The site considered here on 3-hydroxyanthranilate 3,4-dioxygenase poses a mixed chemical problem. Arginines, acidic side chains and amides lie beside exposed hydrophobic groups, so a binder must cover nonpolar surface while replacing the water that polar groups give up.

Target sequence: MERPVRVRTWVEENRDSFLPPVCNKLLHKEQLKVMFIGGPNIRKDYHIEEGEEVFYQLQGDMVLQVLERGKHRDVAIQQGEIFLLPAGIPHSPQRFANTVGLVIERRRLKTELDGLRYYVGNTTDVLFEKWFYCEDLGTQLAPIIQEAERGHVAVAAGGLLCGDHGGTAPEPDPR

Starting antibody Fv: VH: EVQLQQSGAELVKAGASVKLSCPASGLSINGEYIHWVKQRPEQGLEWIGRIVMAFGLIKFDPKFQGKATITADTSSNTAYLQLSSLTSEDTAVYYCARQGLFRLDYWGQGTTLTVSS VL: DIQMTQSSSSFSVSLGDRVTITCKATEDINGFLAWYQQKPGSAPRLLISGATTLETGVPSRFSGSGSGKDYTLSITSLQTEDVATYYCQQSYSSVWTFGGGTKLEIK

Computed backbone of the complex, before any changes:
Amino acid sequence: MERPVRVRTWVEENRDSFLPPVCNKLLHKEQLKVMFIGGPNIRKDYHIEEGEEVFYQLQGDMVLQVLERGKHRDVAIQQGEIFLLPAGIPHSPQRFANTVGLVIERRRLKTELDGLRYYVGNTTDVLFEKWFYCEDLGTQLAPIIQEAERGHVAVAAGGLLCGDHGGTAPEPDPR
Amino acid sequence: EVQLQQSGAELVKAGASVKLSCPASGLSINGEYIHWVKQRPEQGLEWIGRIVMAFGLIKFDPKFQGKATITADTSSNTAYLQLSSLTSEDTAVYYCARQGLFRLDYWGQGTTLTVSS
Amino acid sequence: DIQMTQSSSSFSVSLGDRVTITCKATEDINGFLAWYQQKPGSAPRLLISGATTLETGVPSRFSGSGSGKDYTLSITSLQTEDVATYYCQQSYSSVWTFGGGTKLEIK
């Protein structure tokens, strides 16, 4: 059994992990993925997973964009607030520089698939989507995003993107 | 390198309004928090508030509600502090500062505002 | 709102002294505390974040400690360039607040 962690101290000691290109660090990684995520990371891709996710903001705010009941909605999560995202809701986290949030999610069951999706503008029309078995979201998203980008989707440049929505380590920054 | 390039002194009559600017270089203000801090002559630091332009996220110390308006312009990469109904109490140096993790790590040099009767 | 109190507004000090500056919060701020140094005519300079973490380029004679509501900044072997006003600041709540400042003066 690991000792309790003083989170603010741990974040300070690992501060490079919360800046580009890495932007996140796992604290626990077995059945529960307990991760702290920094920024900046402004994304247009939506993620869908069958598990619930918990979001808590330790410093600064974030905006979680969701598609709920056919309608786009912005969920602002301010410093000190906690939010439970229900399973199956498409979401896209928007994170700012020098912020730190907590995300908790669980390991996927073998029967579960995650989705990566882009919409046409502010509509609910799907522009691109791909479903995959998620073992390591941070490494698995980059190839899928590149596939979408070659297709017809404008995505943010990799150099300023860090952090994943509820996943593991961010995709590497090639710049 | 991050730089917050505040303008120099402003002299403004009581009752008027003023808009102080904080142009930034080496960062995009759209994804960064910019804070404003007031310091009256020979007095301490007072936190006014902060902004990140993305999604219009603004927070003020309640005592500046109605006195101060914080805005930003992404096209010019500039944060602004507007002060209304100026009195002698508003005579101060006004700093802008960038938010790092848990602190303000880069500060502008300050703009001195003098309110004349 | 969380109020920050620095009980001494000034100290008369001698070069080489060990100086301790205190800061008290009205609520537990869980180490979300920074210390700033301000010299006359200049903007504040960050010294310490997270109550204890020394910022790059800050001399090792500076240190911070404390927890809960009570925090201190210490300077061992005071130098002439350390003559300044020192402010604490909490970032625990969404409304940030500064202490009133503590000015060091050479006697």
């Amino acid at each position: 059994m690991e000792r309790p962690v003083r989170v603010r101290t741990w974040v300070e000691e690992n501060r490079d992990s919360f800046l580009p290109p890495v932007c996140n660090k796992l604290l626990h990684k077995e059945q529960l993925k307990v991760m702290f995520i920094g920024g900046p990371n402004i994304r247009k891709d939506y993620h869908i997973e069958e598990g619930e996710e918990v979001f808590y903001q330790l410093q600064g705010d974030m905006v979680l964009q969701v598609l709920e009941r056919g309608k786009h909605r912005d969920v602002a999560i301010q410093q000190g607030e906690i939010f439970l995202l229900p399973a199956g809701i498409p979401h896209s986290p928007q994170r700012f520089a020098n912020t730190v949030g907590l995300v908790i999610e669980r390991r996927r069951l073998k029967t579960e698939l995650d989705g990566l999706r882009y919409y046409v503008g502010n509509t609910t029309d799907v522009l691109f989507e791909k479903w995959f078995y998620c073992e390591d979201l941070g490494t698995q998203l980059a190839p899928i995003i590149q596939e979408a980008e070659r297709g017809h989707v404008a995505v943010a440049a990799g150099g300023l993107l860090c952090g994943d929505h509820g996943g593991t380590a961010p995709e590497p920054d090639p710049r | 390198e991050v730089q917050l390039q505040q303008s120099g002194a402003e002299l403004v009559k009581a009752g008027a309004s003023v808009k102080l600017s904080c142009p930034a270089s080496g960062l995009s203000i759209n994804g960064e928090y910019i804070h404003w801090v007031k310091q009256r002559p020979e007095q301490g630091l007072e936190w006014i508030g902060r902004i990140v332009m993305a999604f219009g996220l603004i927070k003020f110390d309640p005592k500046f509600q109605g006195k101060a308006t914080i805005t930003a312009d992404t096209s010019s990469n500039t944060a602004y502090l507007q002060l209304s109904s100026l009195t002698s109490e508003d005579t101060a140096v006004y700093y802008c500062a960038r938010q790092g993790l848990f602190r303000l790590d880069y500060w502008g040099q300050g703009t001195t505002l003098t309110v004349s009767s | 709102d969380i109020q920050m109190t620095q009980s001494s507004s000034s100290f008369s000090v001698s070069l080489g002294d060990r100086v301790t500056i205190t800061c008290k919060a009205t609520e537990d701020i869980n180490g979300f505390l920074a210390w700033y140094q301000q010299k006359p005519g200049s903007a504040p300079r960050l010294l310490i974040s997270g109550a204890t973490t020394l910022e790059t380029g800050v001399p090792s004679r500076f240190s911070g400690s404390g927890s809960g509501k009570d925090y201190t900044l210490s300077i061992t072997s005071l130098q002439t360039e350390d003559v300044a006003t020192y402010y604490c600041q909490q970032s625990y709540s969404s409304v940030w607040t500064f202490g009133g400042g503590t000015k060091l003066e050479i006697k």

None of these designs has been made or tested; their structures and binding outcomes are all computed. Numbering runs sequentially along each chain, and residues without a heavy-chain or light-chain label belong to the target.

Initially, the heavy-chain CDR-H2 loop covers V63 and F96, CDR-H1 meets D61 and A97, and CDR-H3 reaches Q59 and N98. The light chain faces R6, R8, E12, R15 and Q79.

## Candidate 1: heavy-chain F55M

Heavy-chain F55M gives a worse predicted binder. The CDR-H2 phenylalanine lies against V63, Q65, Q94 and F96, whereas methionine keeps only V63 and F96. Both side chains are hydrophobic, but a broad, rigid ring probably covers this patch better than a narrow, flexible chain. Phenylalanine stays.

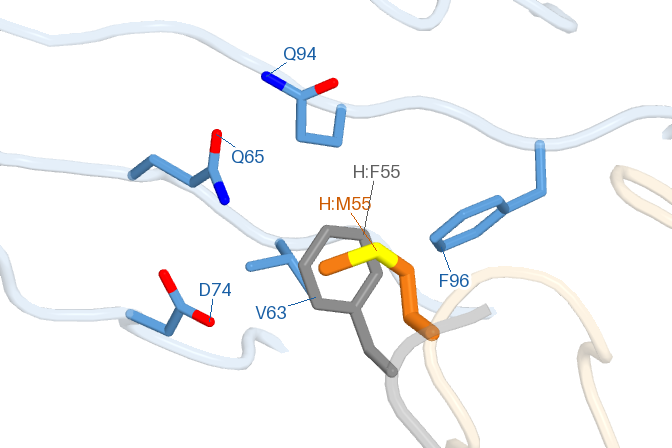
Heavy-chain F55M near V63, Q65, Q94 and F96, with the old side chain gray, the new one orange and target residues blue. Dashes in these pictures mark polar contacts in a single prediction; the discussion ignores those that don't recur across predictions.

## Candidate 2: light-chain G31P

Light-chain G31P is predicted to be a large improvement on the best design so far. In CDR-L1, glycine offers a backbone hydrogen bond to R8; proline instead rests against R8 and E12 on a target helix. Its ring adds nonpolar surface and may steady the loop.

Elsewhere, light-chain D28 gains a salt bridge with R6 and a backbone hydrogen bond to R8, and heavy-chain L101 reaches L19, although heavy-chain A54 and heavy-chain F102 lose some packing. Proline is carried forward.

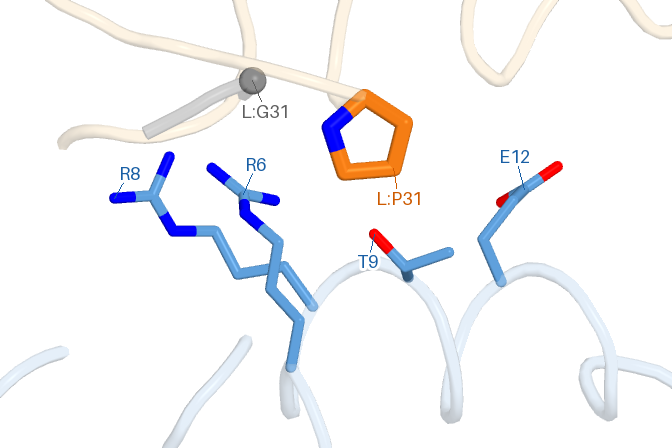
Light-chain G31P beside R6, R8, T9 and E12.

## Candidate 3: light-chain P31N

If light-chain P31N goes ahead, the best design so far is expected to remain much the better binder. Asparagine only grazes R6 and R8, giving up proline's packing, and light-chain D28 loses its salt bridges and backbone hydrogen bond. Glycine and asparagine both allow more backbone freedom, which suggests that proline helps position the neighboring acid. Proline stays.

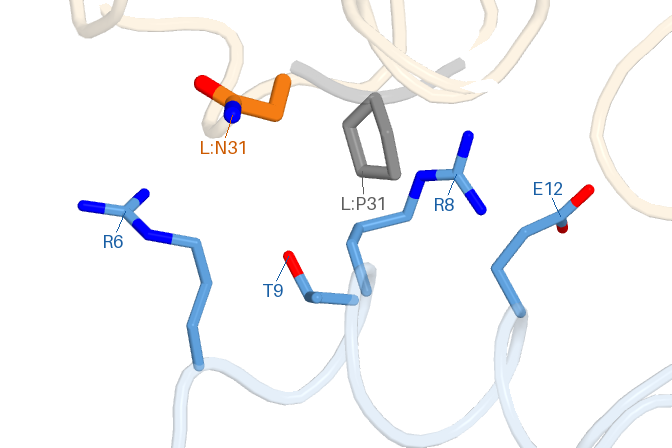
Light-chain P31N beside R6, R8, T9 and E12.

## Candidate 4: heavy-chain Q99R

Compared with the best design so far, heavy-chain Q99R ranks about equally for predicted binding. This CDR-H3 position keeps its hydrogen bonds with N98 and adds packing against Q59. However, light-chain F32 leaves L58, and light-chain E55 loses its salt bridge with R15. Gains and losses may cancel, and glutamine is retained.

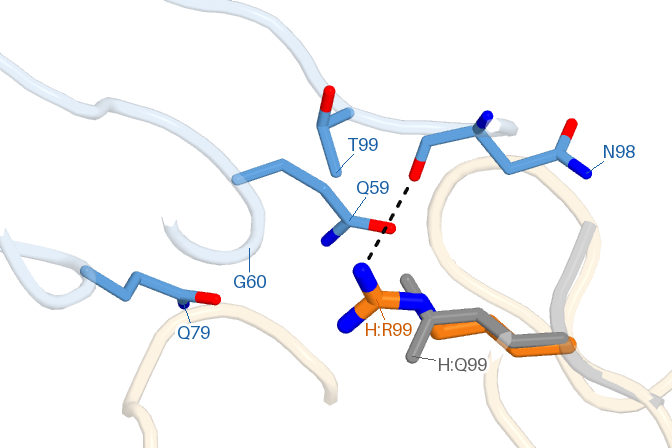
Heavy-chain Q99R with Q59, G60, Q79, N98 and T99.

## Candidate 5: light-chain S49P

Following light-chain S49P, the target is predicted to be bound about as well as before. The framework serine donates or accepts a hydrogen bond through its hydroxyl and currently pairs with R15; proline makes no lasting target contact. The salt bridge from light-chain E55 to R15 also disappears, but one forms between heavy-chain R103 and E12, perhaps compensating. Serine stays.

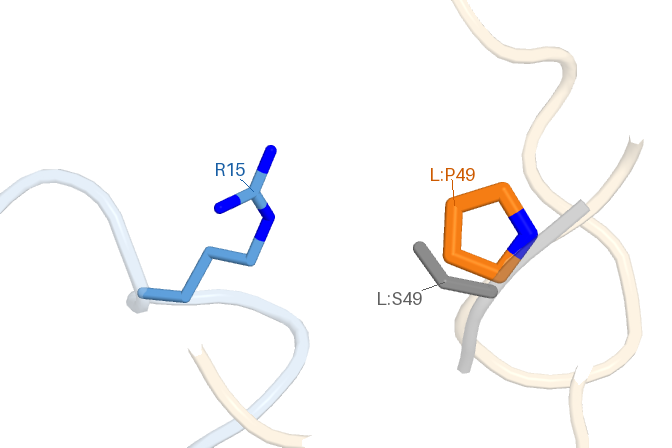
Light-chain S49P near R15.

## Candidate 6: light-chain S93P

Light-chain S93P brings essentially no change in predicted binding. The CDR-L3 serine makes a backbone hydrogen bond to Q79, which proline merely brushes. Meanwhile, light-chain P31 reaches T9 and heavy-chain L57 loses V63. The hydrogen bond appears dispensable or compensated, and the mutation is set aside.

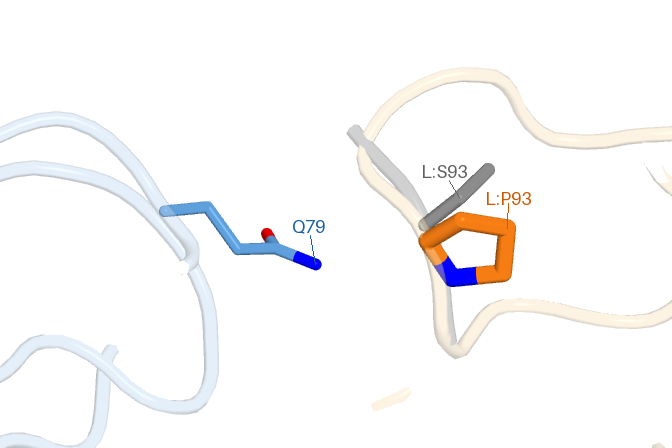
Light-chain S93P near Q79.

## Candidate 7: heavy-chain F102A

For heavy-chain F102A, the prediction is no real change from the best design so far. The CDR-H3 phenylalanine contacts V11 and Q59 and makes a backbone hydrogen bond to Q59; alanine keeps only a glancing contact with Q59. Light-chain F32 now lies against Q59 and may partly substitute. Phenylalanine is kept, though its contacts seem less important than its size suggests.

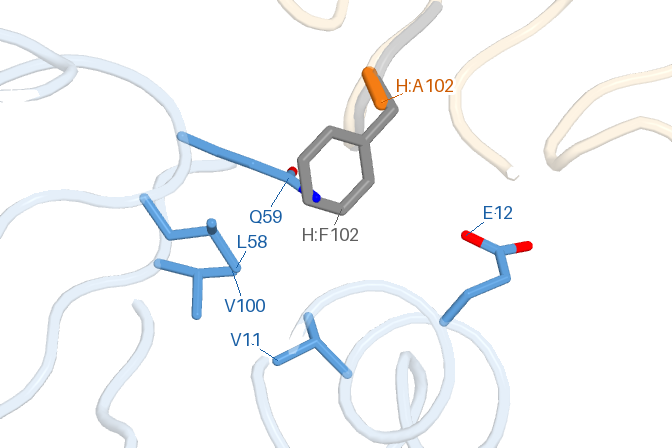
Heavy-chain F102A among V11, E12, L58, Q59 and V100.

## Candidate 8: heavy-chain Y33W and light-chain T53I

If heavy-chain Y33W and light-chain T53I are made together, the best design so far remains the better predicted binder. The CDR-H1 tyrosine sits against G60 and T99 and hydrogen-bonds to both the backbone and side chain of D61. Tryptophan contacts D61 and T99 without those bonds.

In CDR-L2, threonine hydrogen-bonds to E12 and leans on R15, while isoleucine scarcely reaches either. Each mutation removes a hydroxyl facing an acid, so either or both could explain the decline. Neither is kept.

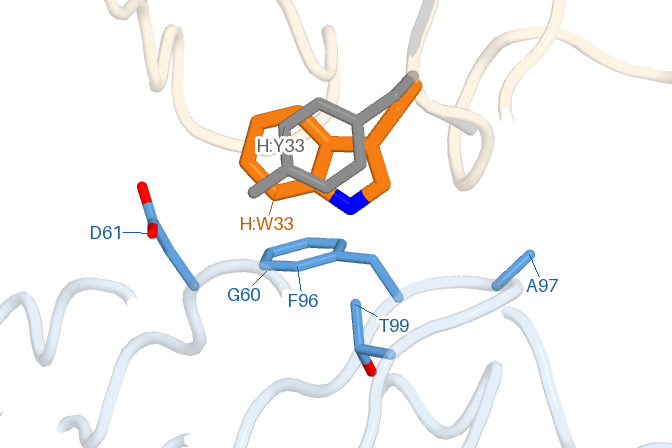
Heavy-chain Y33W with G60, D61, F96, A97 and T99.

## Candidate 9: heavy-chain V52H and light-chain D28L

Against the best design so far, the combination of heavy-chain V52H and light-chain D28L ranks far lower for predicted binding. Histidine preserves valine's CDR-H2 contact with F96, though it is more polar. Leucine keeps the CDR-L1 backbone hydrogen bond to R8 but cannot form aspartate's salt bridges with R6 and R8. Lost charge pairing is a plausible cause, but other contacts shift too, and neither mutation is tried alone. Both are dropped.

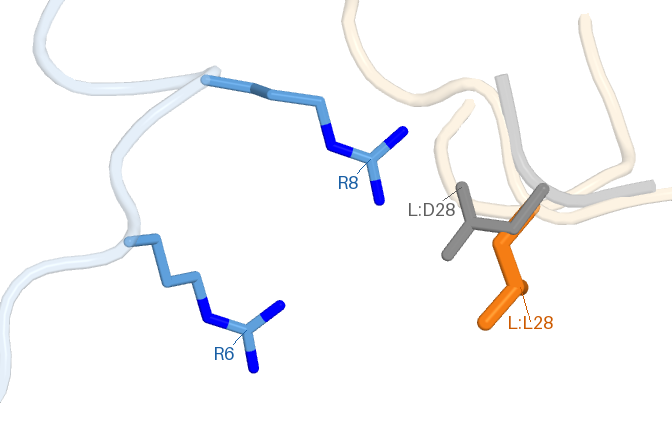
Light-chain D28L beside R6 and R8.

## Candidate 10: heavy-chain I29V and light-chain N30D

Following heavy-chain I29V and light-chain N30D, the target is predicted to be bound better. Neither isoleucine nor valine at this CDR-H1 position has a persistent target contact. In CDR-L1, aspartate preserves asparagine's backbone hydrogen bonds to R6 and R8 and adds packing against R6. Extra negative charge may suit these arginines, although no new salt bridge appears. The two contributions cannot be separated, and both mutations are carried forward.

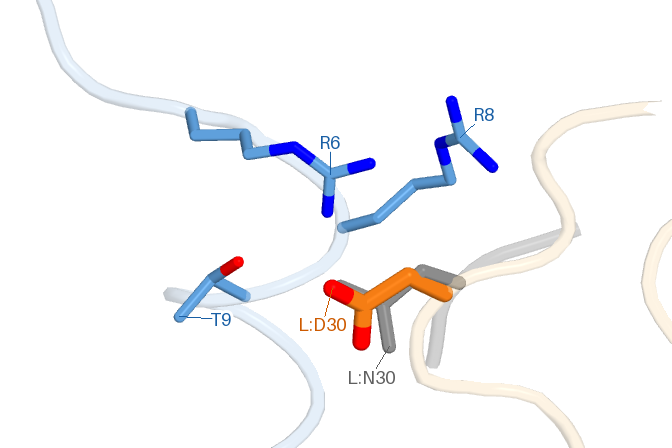
Light-chain N30D beside R6, R8 and T9.

## Candidate 11: heavy-chain L101N

Heavy-chain L101N gives a far worse predicted binder. The CDR-H3 leucine nestles among R15, L19, N98 and T99. With asparagine, the complex cannot be modelled reliably, so its new contacts are unknown. A polar amide is costly to strip of water and may be a poor replacement for leucine's nonpolar packing. Leucine stays.

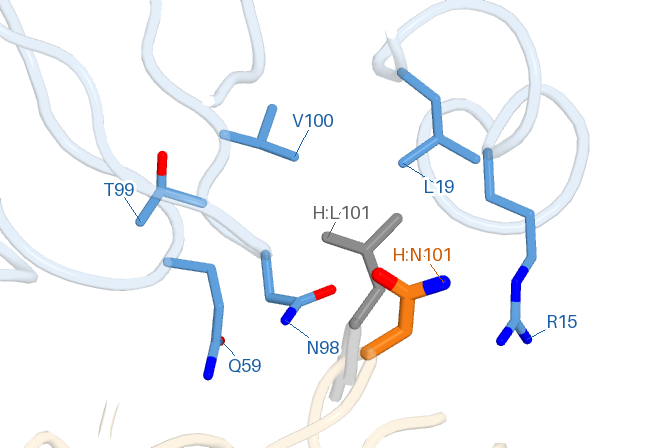
Heavy-chain L101N with R15, L19, N98 and T99.

## Candidate 12: heavy-chain G100S

Heavy-chain G100S is a predicted regression from the best design so far. The CDR-H3 glycine only skims Q59 and N98. Serine adds a hydrogen bond to N98, as does the backbone of heavy-chain L101, so the contacts do not explain the decline. The loop may need glycine's small size or backbone freedom, and glycine is retained.

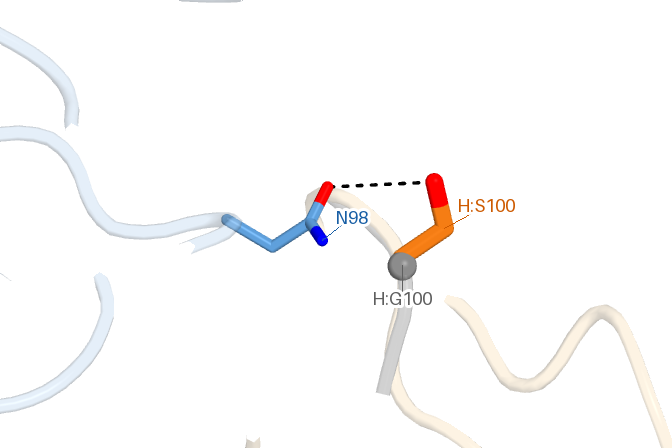
Heavy-chain G100S near N98.

## Candidate 13: heavy-chain G31T

If heavy-chain G31T goes ahead, the best design so far is expected to be outperformed. Threonine preserves glycine's backbone-to-backbone hydrogen bond with A97 and adds a contact with I42. Its short, branched side chain probably covers hydrophobic surface that glycine cannot reach from CDR-H1. The mutation is carried forward.

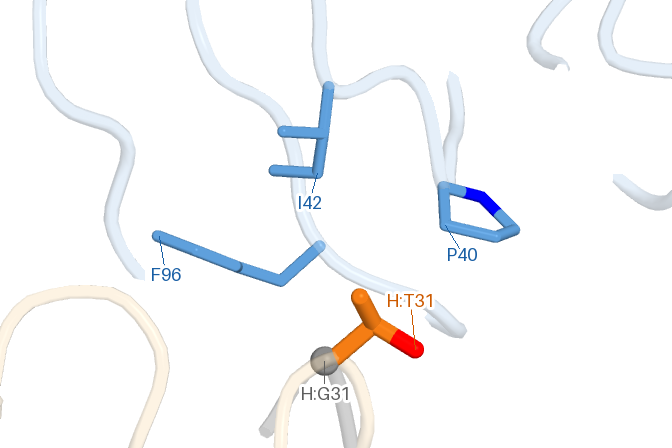
Heavy-chain G31T with P40, I42 and F96.

## Candidate 14: heavy-chain R98M

Set against the best design so far, heavy-chain R98M ranks about equally for predicted binding. Arginine at the base of CDR-H3 hardly meets N98, and methionine has no consistent target contact. Heavy-chain T31 gains P40, while some other packing and the light-chain E55 salt bridge with R15 are lost. The position seems peripheral to binding, and arginine stays.

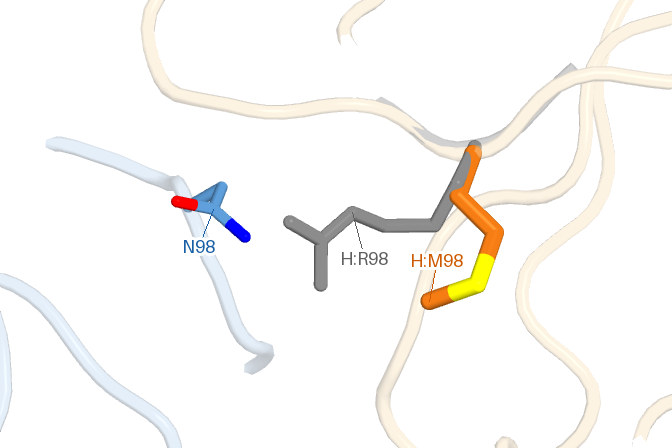
Heavy-chain R98M near N98.

## The resulting design

The overall best is candidate 13, which is predicted to bind far better than the starting Fv. It carries heavy-chain I29V, heavy-chain G31T, light-chain N30D and light-chain G31P, and its interface is modelled with confidence.

Final sequence: VH: EVQLQQSGAELVKAGASVKLSCPASGLSVNTEYIHWVKQRPEQGLEWIGRIVMAFGLIKFDPKFQGKATITADTSSNTAYLQLSSLTSEDTAVYYCARQGLFRLDYWGQGTTLTVSS VL: DIQMTQSSSSFSVSLGDRVTITCKATEDIDPFLAWYQQKPGSAPRLLISGATTLETGVPSRFSGSGSGKDYTLSITSLQTEDVATYYCQQSYSSVWTFGGGTKLEIK

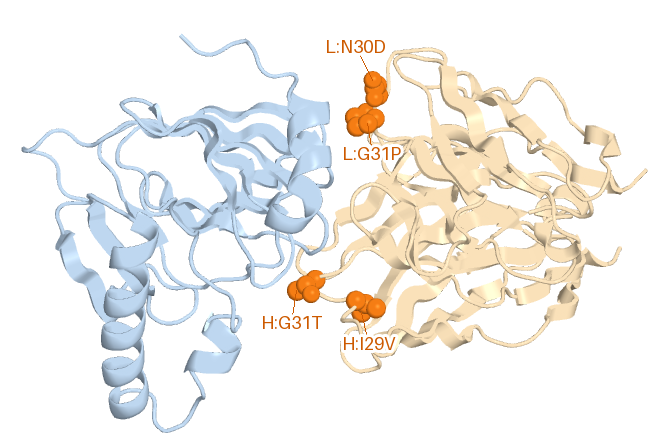
The whole final complex, with the target pale blue, the binder pale orange and side chains that differ from the start as orange spheres.

## What the target wants

Around R6, R8 and E12, the predictions favor a constrained, acidic CDR-L1. Light-chain P31 has the clearest support; the evidence for light-chain D28 and light-chain D30 comes from paired mutations.

On the heavy chain, they favor an aromatic ring at position 55 over V63 and F96, a hydrophobic leucine at 101 against R15 and L19, a threonine at 31 reaching I42, and glycine at 100. Heavy-chain Y33 and light-chain T53 offer hydroxyls to target acids and appear worth keeping, although they are only changed together.

The predictions argue against loosening CDR-L1, removing its negative charge, or replacing heavy-chain L101 with a polar amide. Extra contacts alone are an unreliable guide: predicted binding falls with heavy-chain G100S despite new hydrogen bonds, yet holds when heavy-chain F102 loses its entire ring.